The target is a DUF4911 domain-containing protein from Syntrophomonadaceae. Its binding site is a mostly helical surface with adjoining loops, and the binder is an 89-residue minibinder.

Target sequence: MLKGDIYAKIAPENIDRITRIIEAYENVGIVSTADRKNGLVIIRGTADTYEELKRILLNMPFRVEIVEEK

Starting binder: NPENYIDPNRLTLTVRVRGRVVRAELEVDEDYSEEELDKVYGRVLFELLRRVRGLGVDVDEDRVFMEAARNYRRFRRLYWRRRRARRQQ

Modelled complex:
């Protein structure tokens, strides 16, 4: 599924942090780990939450790199 | 209250919107893990946005999210600094 999904690269130690923040923010999305060793995560939302998810991700209290899907 | 005071046992997110101050907060335990603090942040951030949207005015939400993250980063630094000081006593 491509719409609503955001791929991001973060330090591996922040995977649990990003998950806790996103999932505590009600009804915006969930986080799946694509590659824990390399810090690759998929933030899964909907077309309705995509913009809000991007805003949250771009303003995390730690570095988040939004990446293009390959 | 001093203008930059941060209560280490309460996570308060504050933003100014169209000349109004909007605030949301939750109490935190003195012994929370980093992940437990992040969970509190997500919950307070949600509440902050809910209150901002409740004003019924057009708001730059990118700025709201940016200011909330700045609030939390400052709070987190103070929280861990005080926790380290307690452990050394």
């Amino acid at each position: 599924m491509l719409k609503g999904d955001i791929y991001a690269k973060i330090a591996p130690e922040n995977i649990d942090r990003i998950t806790r923040i996103i999932e505590a923010y009600e009804n915006v999305g969930i986080v799946s780990t694509a590659d824990r060793k390399n810090g690759l995560v998929i933030i899964r939302g909907t077309a309705d939450t995509y913009e809000e998810l991007k805003r949250i991700l771009l303003n995390m209290p730690f570095r988040v790199e939004i990446v293009e899907e390959k | 209250n001093p203008e930059n005071y941060i209560d280490p046992n309460r996570l308060t997110l504050t933003v100014r919107v169209r000349g109004r101050v909007v605030r949301a907060e939750l109490e935190v335990d003195e012994d929370y893990s980093e992940e437990e603090l992040d969970k509190v942040y997500g919950r307070v951030l949600f509440e902050l946005l809910r209150r901002v949207r409740g004003l019924g005015v057009d708001v730059d939400e990118d700025r709201v999210f940016m200011e909330a993250a700045r609030n939390y980063r400052r709070f987190r630094r103070l929280y861990w600094r005080r926790r380290r000081a307690r452990r050394q006593q």

The target site mixes hydrophobic residues (I21, A24, Y25, I56, P61) with charged and polar ones (D16, R17, R20, E26, E52, R55, N59). The binder's first helix lies mainly against the target stretch from D16 to E26, and its second mainly against R55 to P61.

All structures and binding outcomes here come from prediction, and none has been measured. Each variant is compared with its parent, the best design so far, and its substitutions carry forward only if it becomes the new parent.

## Variant 1: R23E/G42E

R23E/G42E scores far below the starting design. Binder R23 sits on the second strand with no lasting target contact, while G42, in the first helix, grazes target I21, A24 and Y25. The variant cannot be placed reliably on the target. A glutamate crowded against that hydrophobic patch is the likelier cause, although the substitutions are not tested separately.

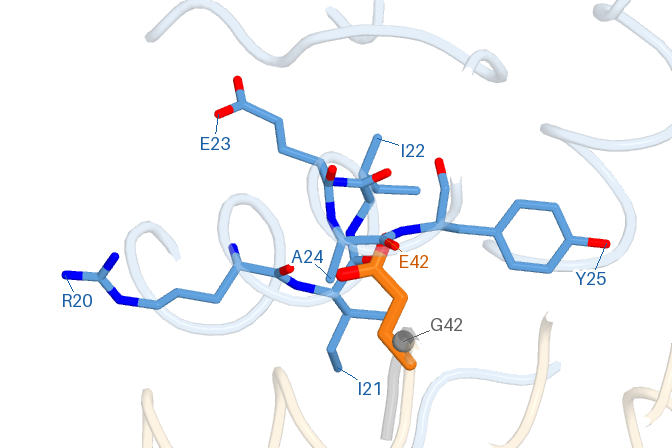
G42E overlaid on the parent's pose, with the old residue in gray, the new side chain in orange and target R20 through Y25 in blue. Throughout, dashed lines are the polar contacts of just the one model drawn; only those that persist from model to model count as bonds in the text.

## Variant 2: E61Y/L78A

The predicted effect of E61Y/L78A is large and positive, making this the new parent. Both positions are in the binder's second helix. E61 forms a salt bridge with target R55, whereas Y61 packs against it, and position 78 has no persistent contact before or after. Nearby, binder F65 trades target Y25 and N59 for E52, and binder D62 loses its packing against R55. An aromatic ring offers arginine a broad surface to lie on, which may explain the gain, but a contribution from L78A cannot be excluded.

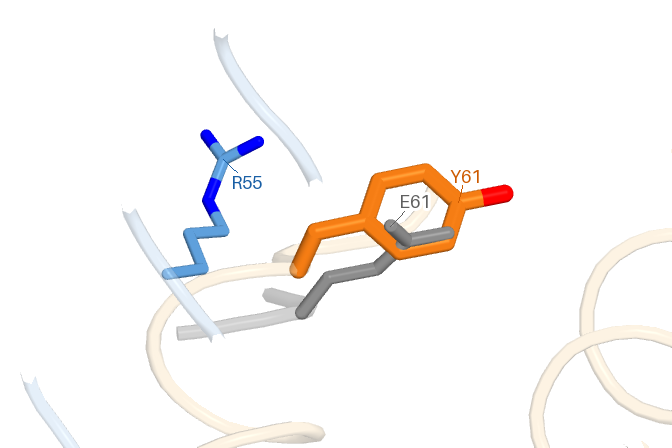
E61Y beside target R55.

## Variant 3: Y41P/L45W

With Y41P/L45W, the design scores far below its parent. These first-helix residues normally rest on target I21 and Y25, respectively, and no dependable bound arrangement emerges once they change. Proline lacks the backbone hydrogen that a helix uses for bonding, and tryptophan needs much more room than leucine, so either could be responsible.

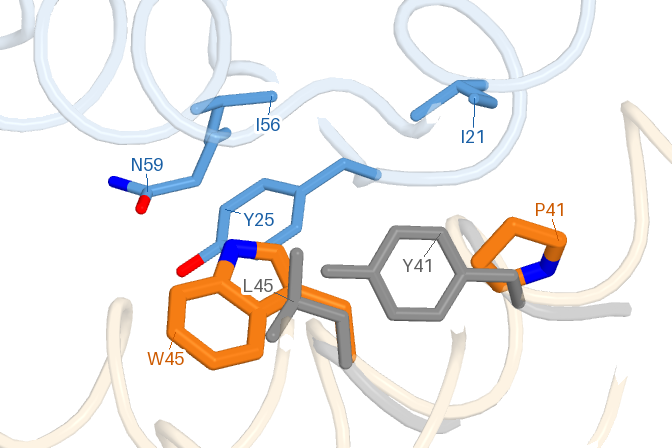
Y41P/L45W superimposed on the parent's pose near target I21, Y25, I56 and N59.

## Variant 4: D38S

D38S has a strongly negative predicted effect. In the binder's first helix, D38 forms a salt bridge with target R17 and packs against both R17 and I21. Serine is shorter and uncharged, and the variant's placement becomes uncertain. Because this substitution stands alone, it points directly to the importance of position 38.

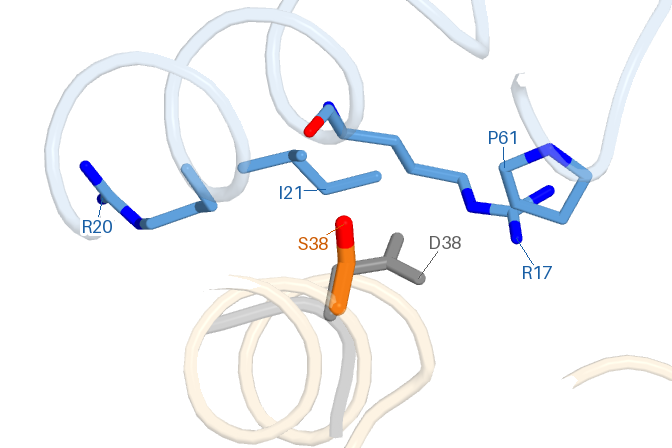
D38S laid onto the parent's pose, with target R17, R20, I21 and P61.

## Variant 5: Y41L/R53N

Y41L/R53N scores a long way below the parent. In the first helix, binder Y41 covers target I21 and binder R53 pairs with target E52. Leucine gives up the aromatic ring, while asparagine gives up both charge and reach. No trustworthy complex is predicted, and the loss cannot be assigned to either change.

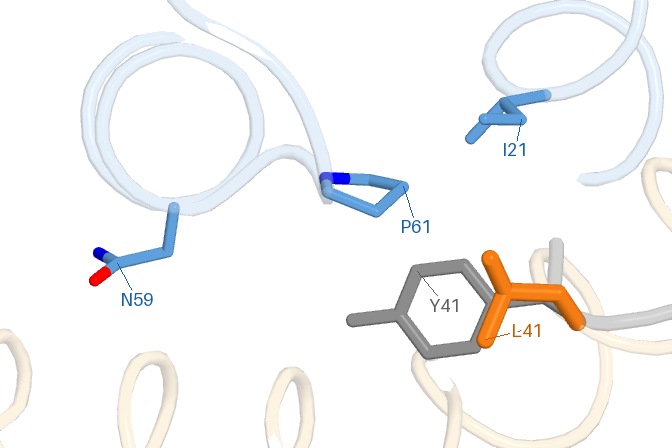
Y41L near target I21, N59 and P61.

## Variant 6: Y72V

For Y72V, the predicted effect is large and negative. Y72 reaches from the binder's second helix to target P61, but V72 keeps no stable contact. Binder D38 and K39 gain contacts with target R20, and binder Y41 with P61, without making up the difference. Aromatic rings pack well against proline, and valine is probably too short to substitute, besides being less suited to a helix.

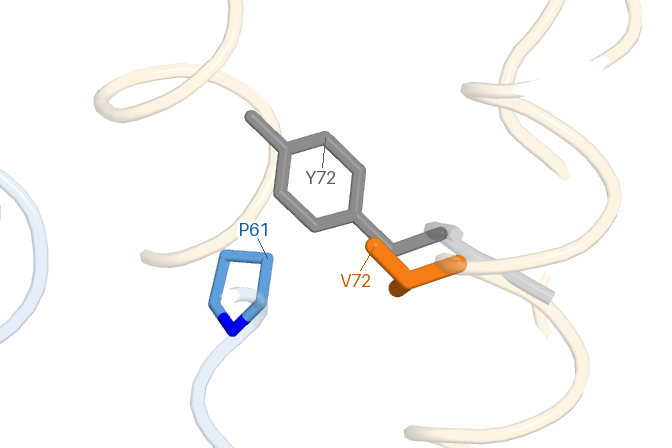
Y72V next to target P61.

## Variant 7: D38N

D38N scores far below the parent. Asparagine is nearly the size of aspartate but cannot reproduce its salt bridge with target R17, and the binder no longer settles into a clear position. Taken with D38S, this suggests that the charge matters, since preserving shape is not enough.

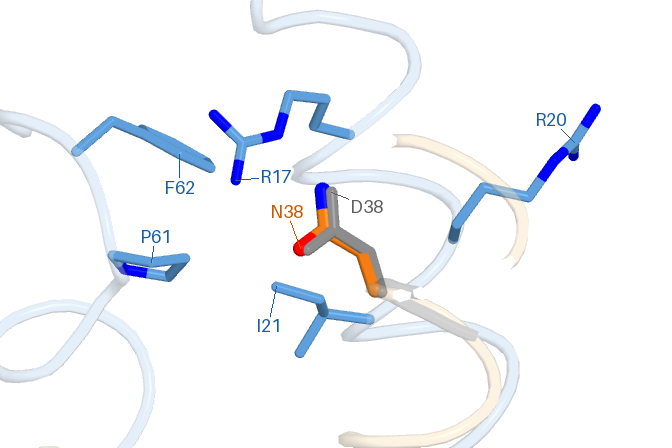
D38N overlaid on the parent's pose among target R17, R20, I21, P61 and F62.

## Variant 8: K39R

The predicted effect of K39R is strongly negative. In the parent, this first-helix lysine only brushes target R20 and A24. The arginine packs against R20, bringing positive charges close together. Contacts also shift elsewhere: binder F65 moves from target E52 to N59, binder A69 loses N59, and binder Y41 and R73 reach target P61. Repulsion plausibly explains why such a conservative substitution costs so much.

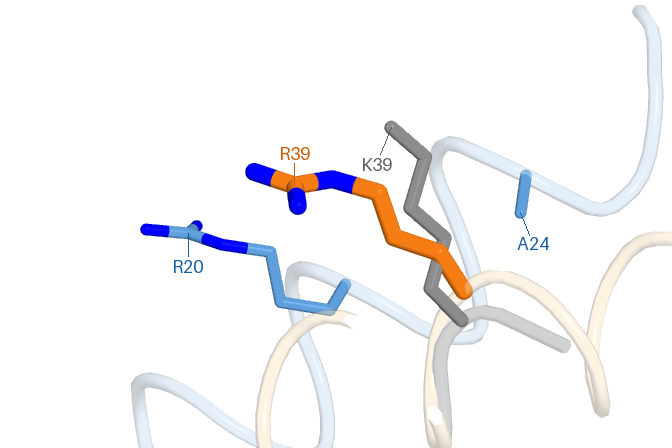
K39R with target R20 and A24.

## Variant 9: G42A/F46A

G42A/F46A scores far below the parent. Binder F46, a helical turn beyond G42, lies against target Y25 and E26. Alanine removes that ring, while at position 42 it adds a methyl group close to target I21, A24 and Y25. The variant has no reliable docked structure, so lost packing and new crowding both remain possible.

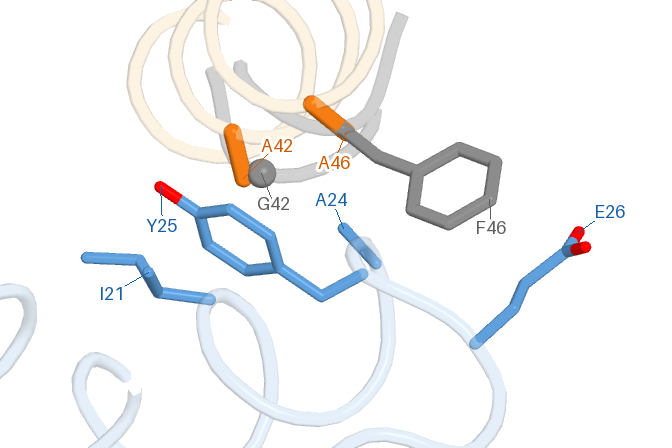
G42A/F46A near target I21, A24, Y25 and E26.

## Variant 10: F46E/R50E

A large negative effect is predicted for F46E/R50E. The binder ring that meets target Y25 and E26 becomes an acid, as does R50, a first-helix residue with no regular target partner. The binding arrangement is left unresolved. Added negative charge near target E26 may compound the loss of aromatic packing.

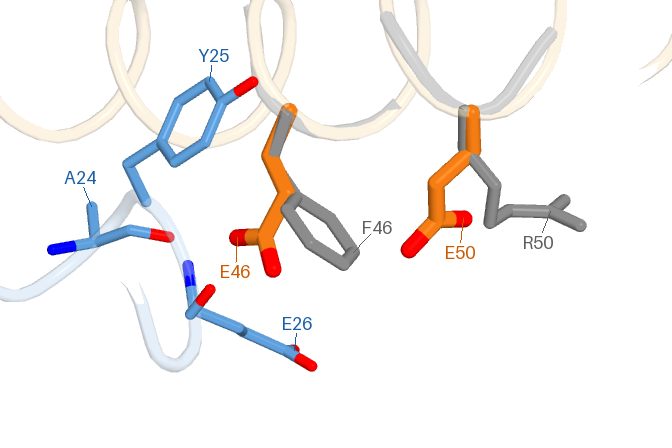
F46E/R50E placed on the parent's pose beside target A24, Y25 and E26.

## Variant 11: E34Y/Y41W

E34Y/Y41W scores far below the parent. Tyrosine removes the charge that pairs binder E34, in the first helix, with target R17, and tryptophan enlarges the ring facing target I21. The larger ring may not fit, but without a credible model of the complex, the contacts cannot settle the cause.

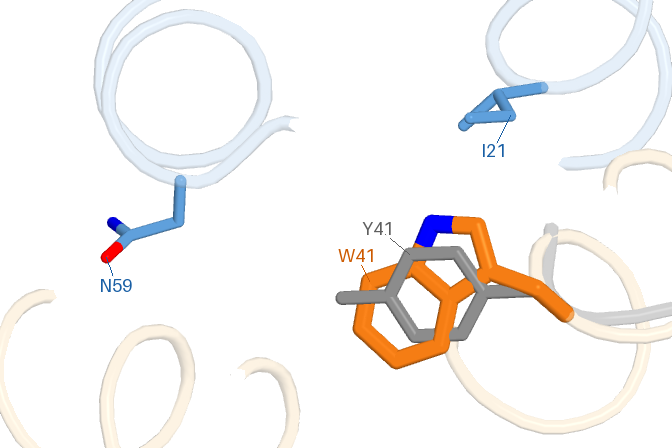
Y41W superimposed on the parent's pose, with target I21 and N59.

## Variant 12: L49Y

L49Y scores about level with the parent and is not carried forward. This first-helix position exchanges packing on target Y25 for packing on target E52. Binder D38 gains a salt bridge to target R20 and binder N4 touches target E23, while binder E34 loses target R17 and binder F65 loses E52. The gains and losses appear to cancel.

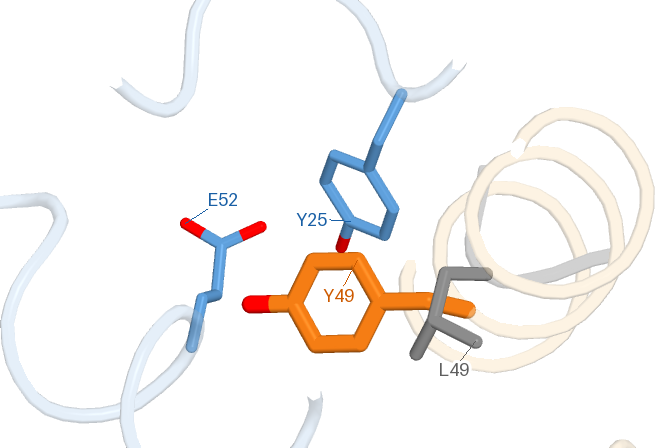
L49Y with target Y25 and E52.

## Variant 13: G42E/F46Y

The predicted effect of G42E/F46Y is strongly negative. Tyrosine adds only a hydroxyl to the binder ring on target Y25 and E26, whereas glutamate brings bulk and charge toward target I21, A24 and Y25. As in variant 1, the binder finds no convincing placement. That repetition casts suspicion on G42E, although neither variant isolates it.

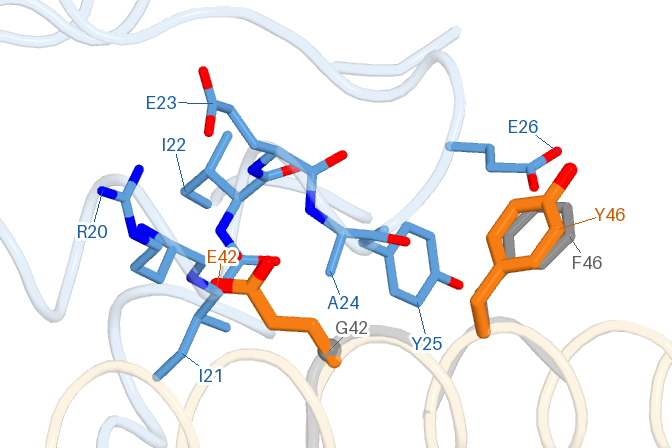
G42E/F46Y overlaid on the parent's pose along target R20 through E26.

## Variant 14: D38Q

D38Q scores far below the parent. Glutamine puts a longer, neutral side chain where aspartate meets target R17 and I21, and no well-defined complex results. Serine, asparagine and glutamine differ in length yet fare alike, so the missing negative charge is the simplest shared explanation.

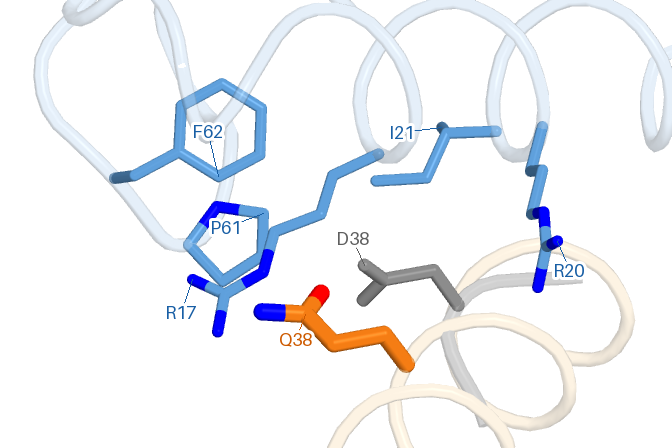
D38Q among target R17, R20, I21, P61 and F62.

## Variant 15: Y41F/L45Y

For Y41F/L45Y, the predicted effect is large and negative. The binder ring on target I21 loses its hydroxyl, and the leucine on target Y25 becomes a bulkier aromatic. The predicted placement is too uncertain to show new contacts. Crowding at position 45 would also fit variant 3, but both variants alter Y41 as well.

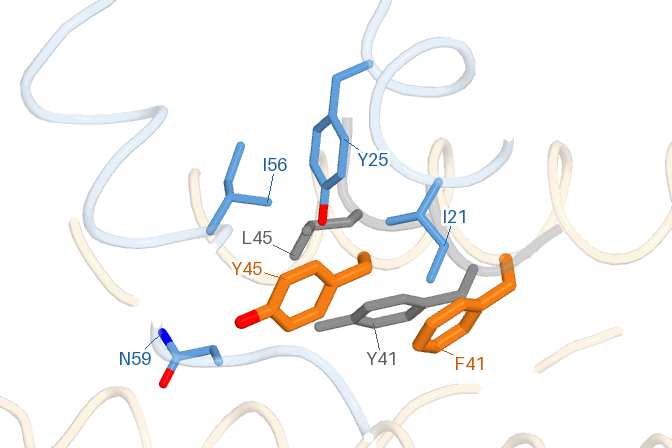
Y41F/L45Y near target I21, Y25, I56 and N59.

## Variant 16: E34Q

E34Q scores above the parent and replaces it, with E61Y/L78A retained. Binder Q34 still packs against target R17, with a hydrogen bond in place of the salt bridge, and binder R43 gains contact with target A24. Since binder D38 already pairs with R17, a neutral partner may suit this spot better than another acid. Removing a charge near binder E35 and D38 could also ease repulsion within the helix.

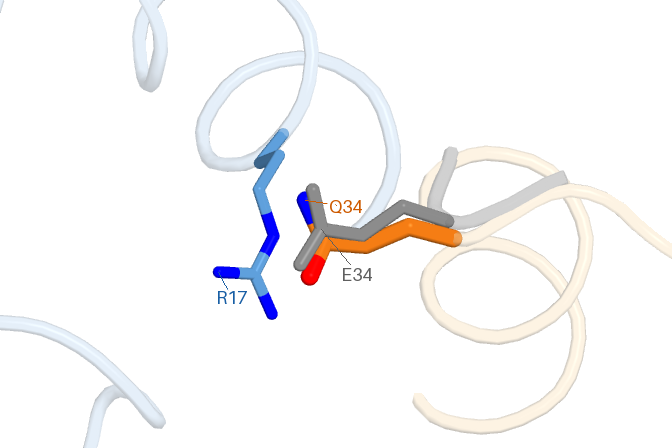
E34Q beside target R17.

## Variant 17: F46K/F65P

F46K/F65P scores far below the new parent. Binder K46 keeps contact with target Y25, hydrogen-bonds to the backbone of Y25 and E26, and forms a salt bridge with E26. In the second helix, F65 covers target E52, R55 and I56, whereas P65 meets R55 and N59. Among other shifts, binder Q34 loses its hydrogen bond to target R17. Losing the aromatic rings and putting proline in a helix probably outweigh the new polar contacts, though each substitution's share is unknown.

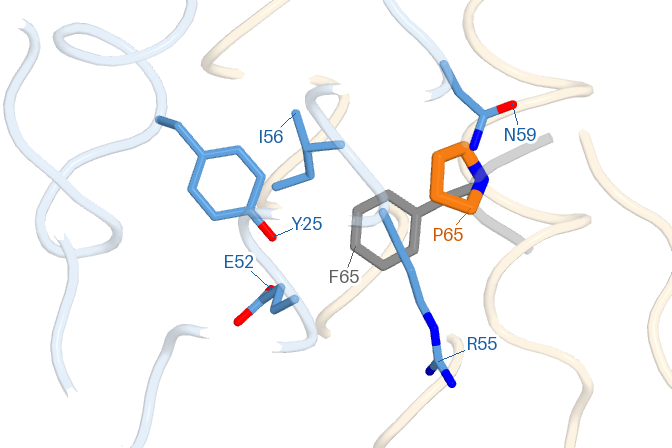
F65P with target Y25, E52, R55, I56 and N59.

## The best design and what the predictions favor

The best design is variant 16, which carries E34Q/E61Y/L78A and scores far above the start.

Final binder: NPENYIDPNRLTLTVRVRGRVVRAELEVDEDYSQEELDKVYGRVLFELLRRVRGLGVDVDYDRVFMEAARNYRRFRRAYWRRRRARRQQ

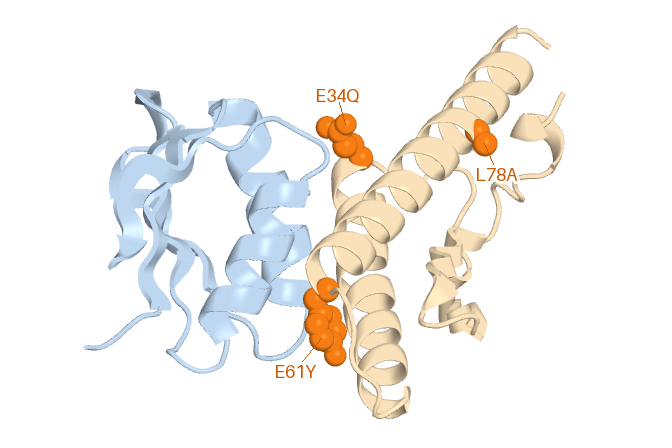
The final complex, with the target in pale blue, the binder in pale orange and the side chains of E34Q/E61Y/L78A as orange spheres.

The predictions favor a binder that covers the target's hydrophobic residues and gives the neighboring arginines suitable partners. Single substitutions supply the clearest preferences: aspartate at binder position 38 to pair with target R17, glutamine over glutamate at 34 to hydrogen-bond to the same arginine, and tyrosine over valine at 72 to reach target P61.

Evidence from paired substitutions is less direct. It favors keeping binder Y41 on target I21, binder L45 and F46 on target Y25, and glycine at 42, where room appears limited. It also supports binder R53 opposite target E52, with aromatic Y61 and F65 around target R55. Binder position 49 accepts leucine or tyrosine about equally.

The changes to avoid, according to these predictions, are neutralizing D38, shrinking Y72 and placing arginine at 39 beside target R20. Proline in the interface helices, extra bulk at 42 or 45, and charged replacements for F46 also look unfavorable, though each is seen only alongside another substitution.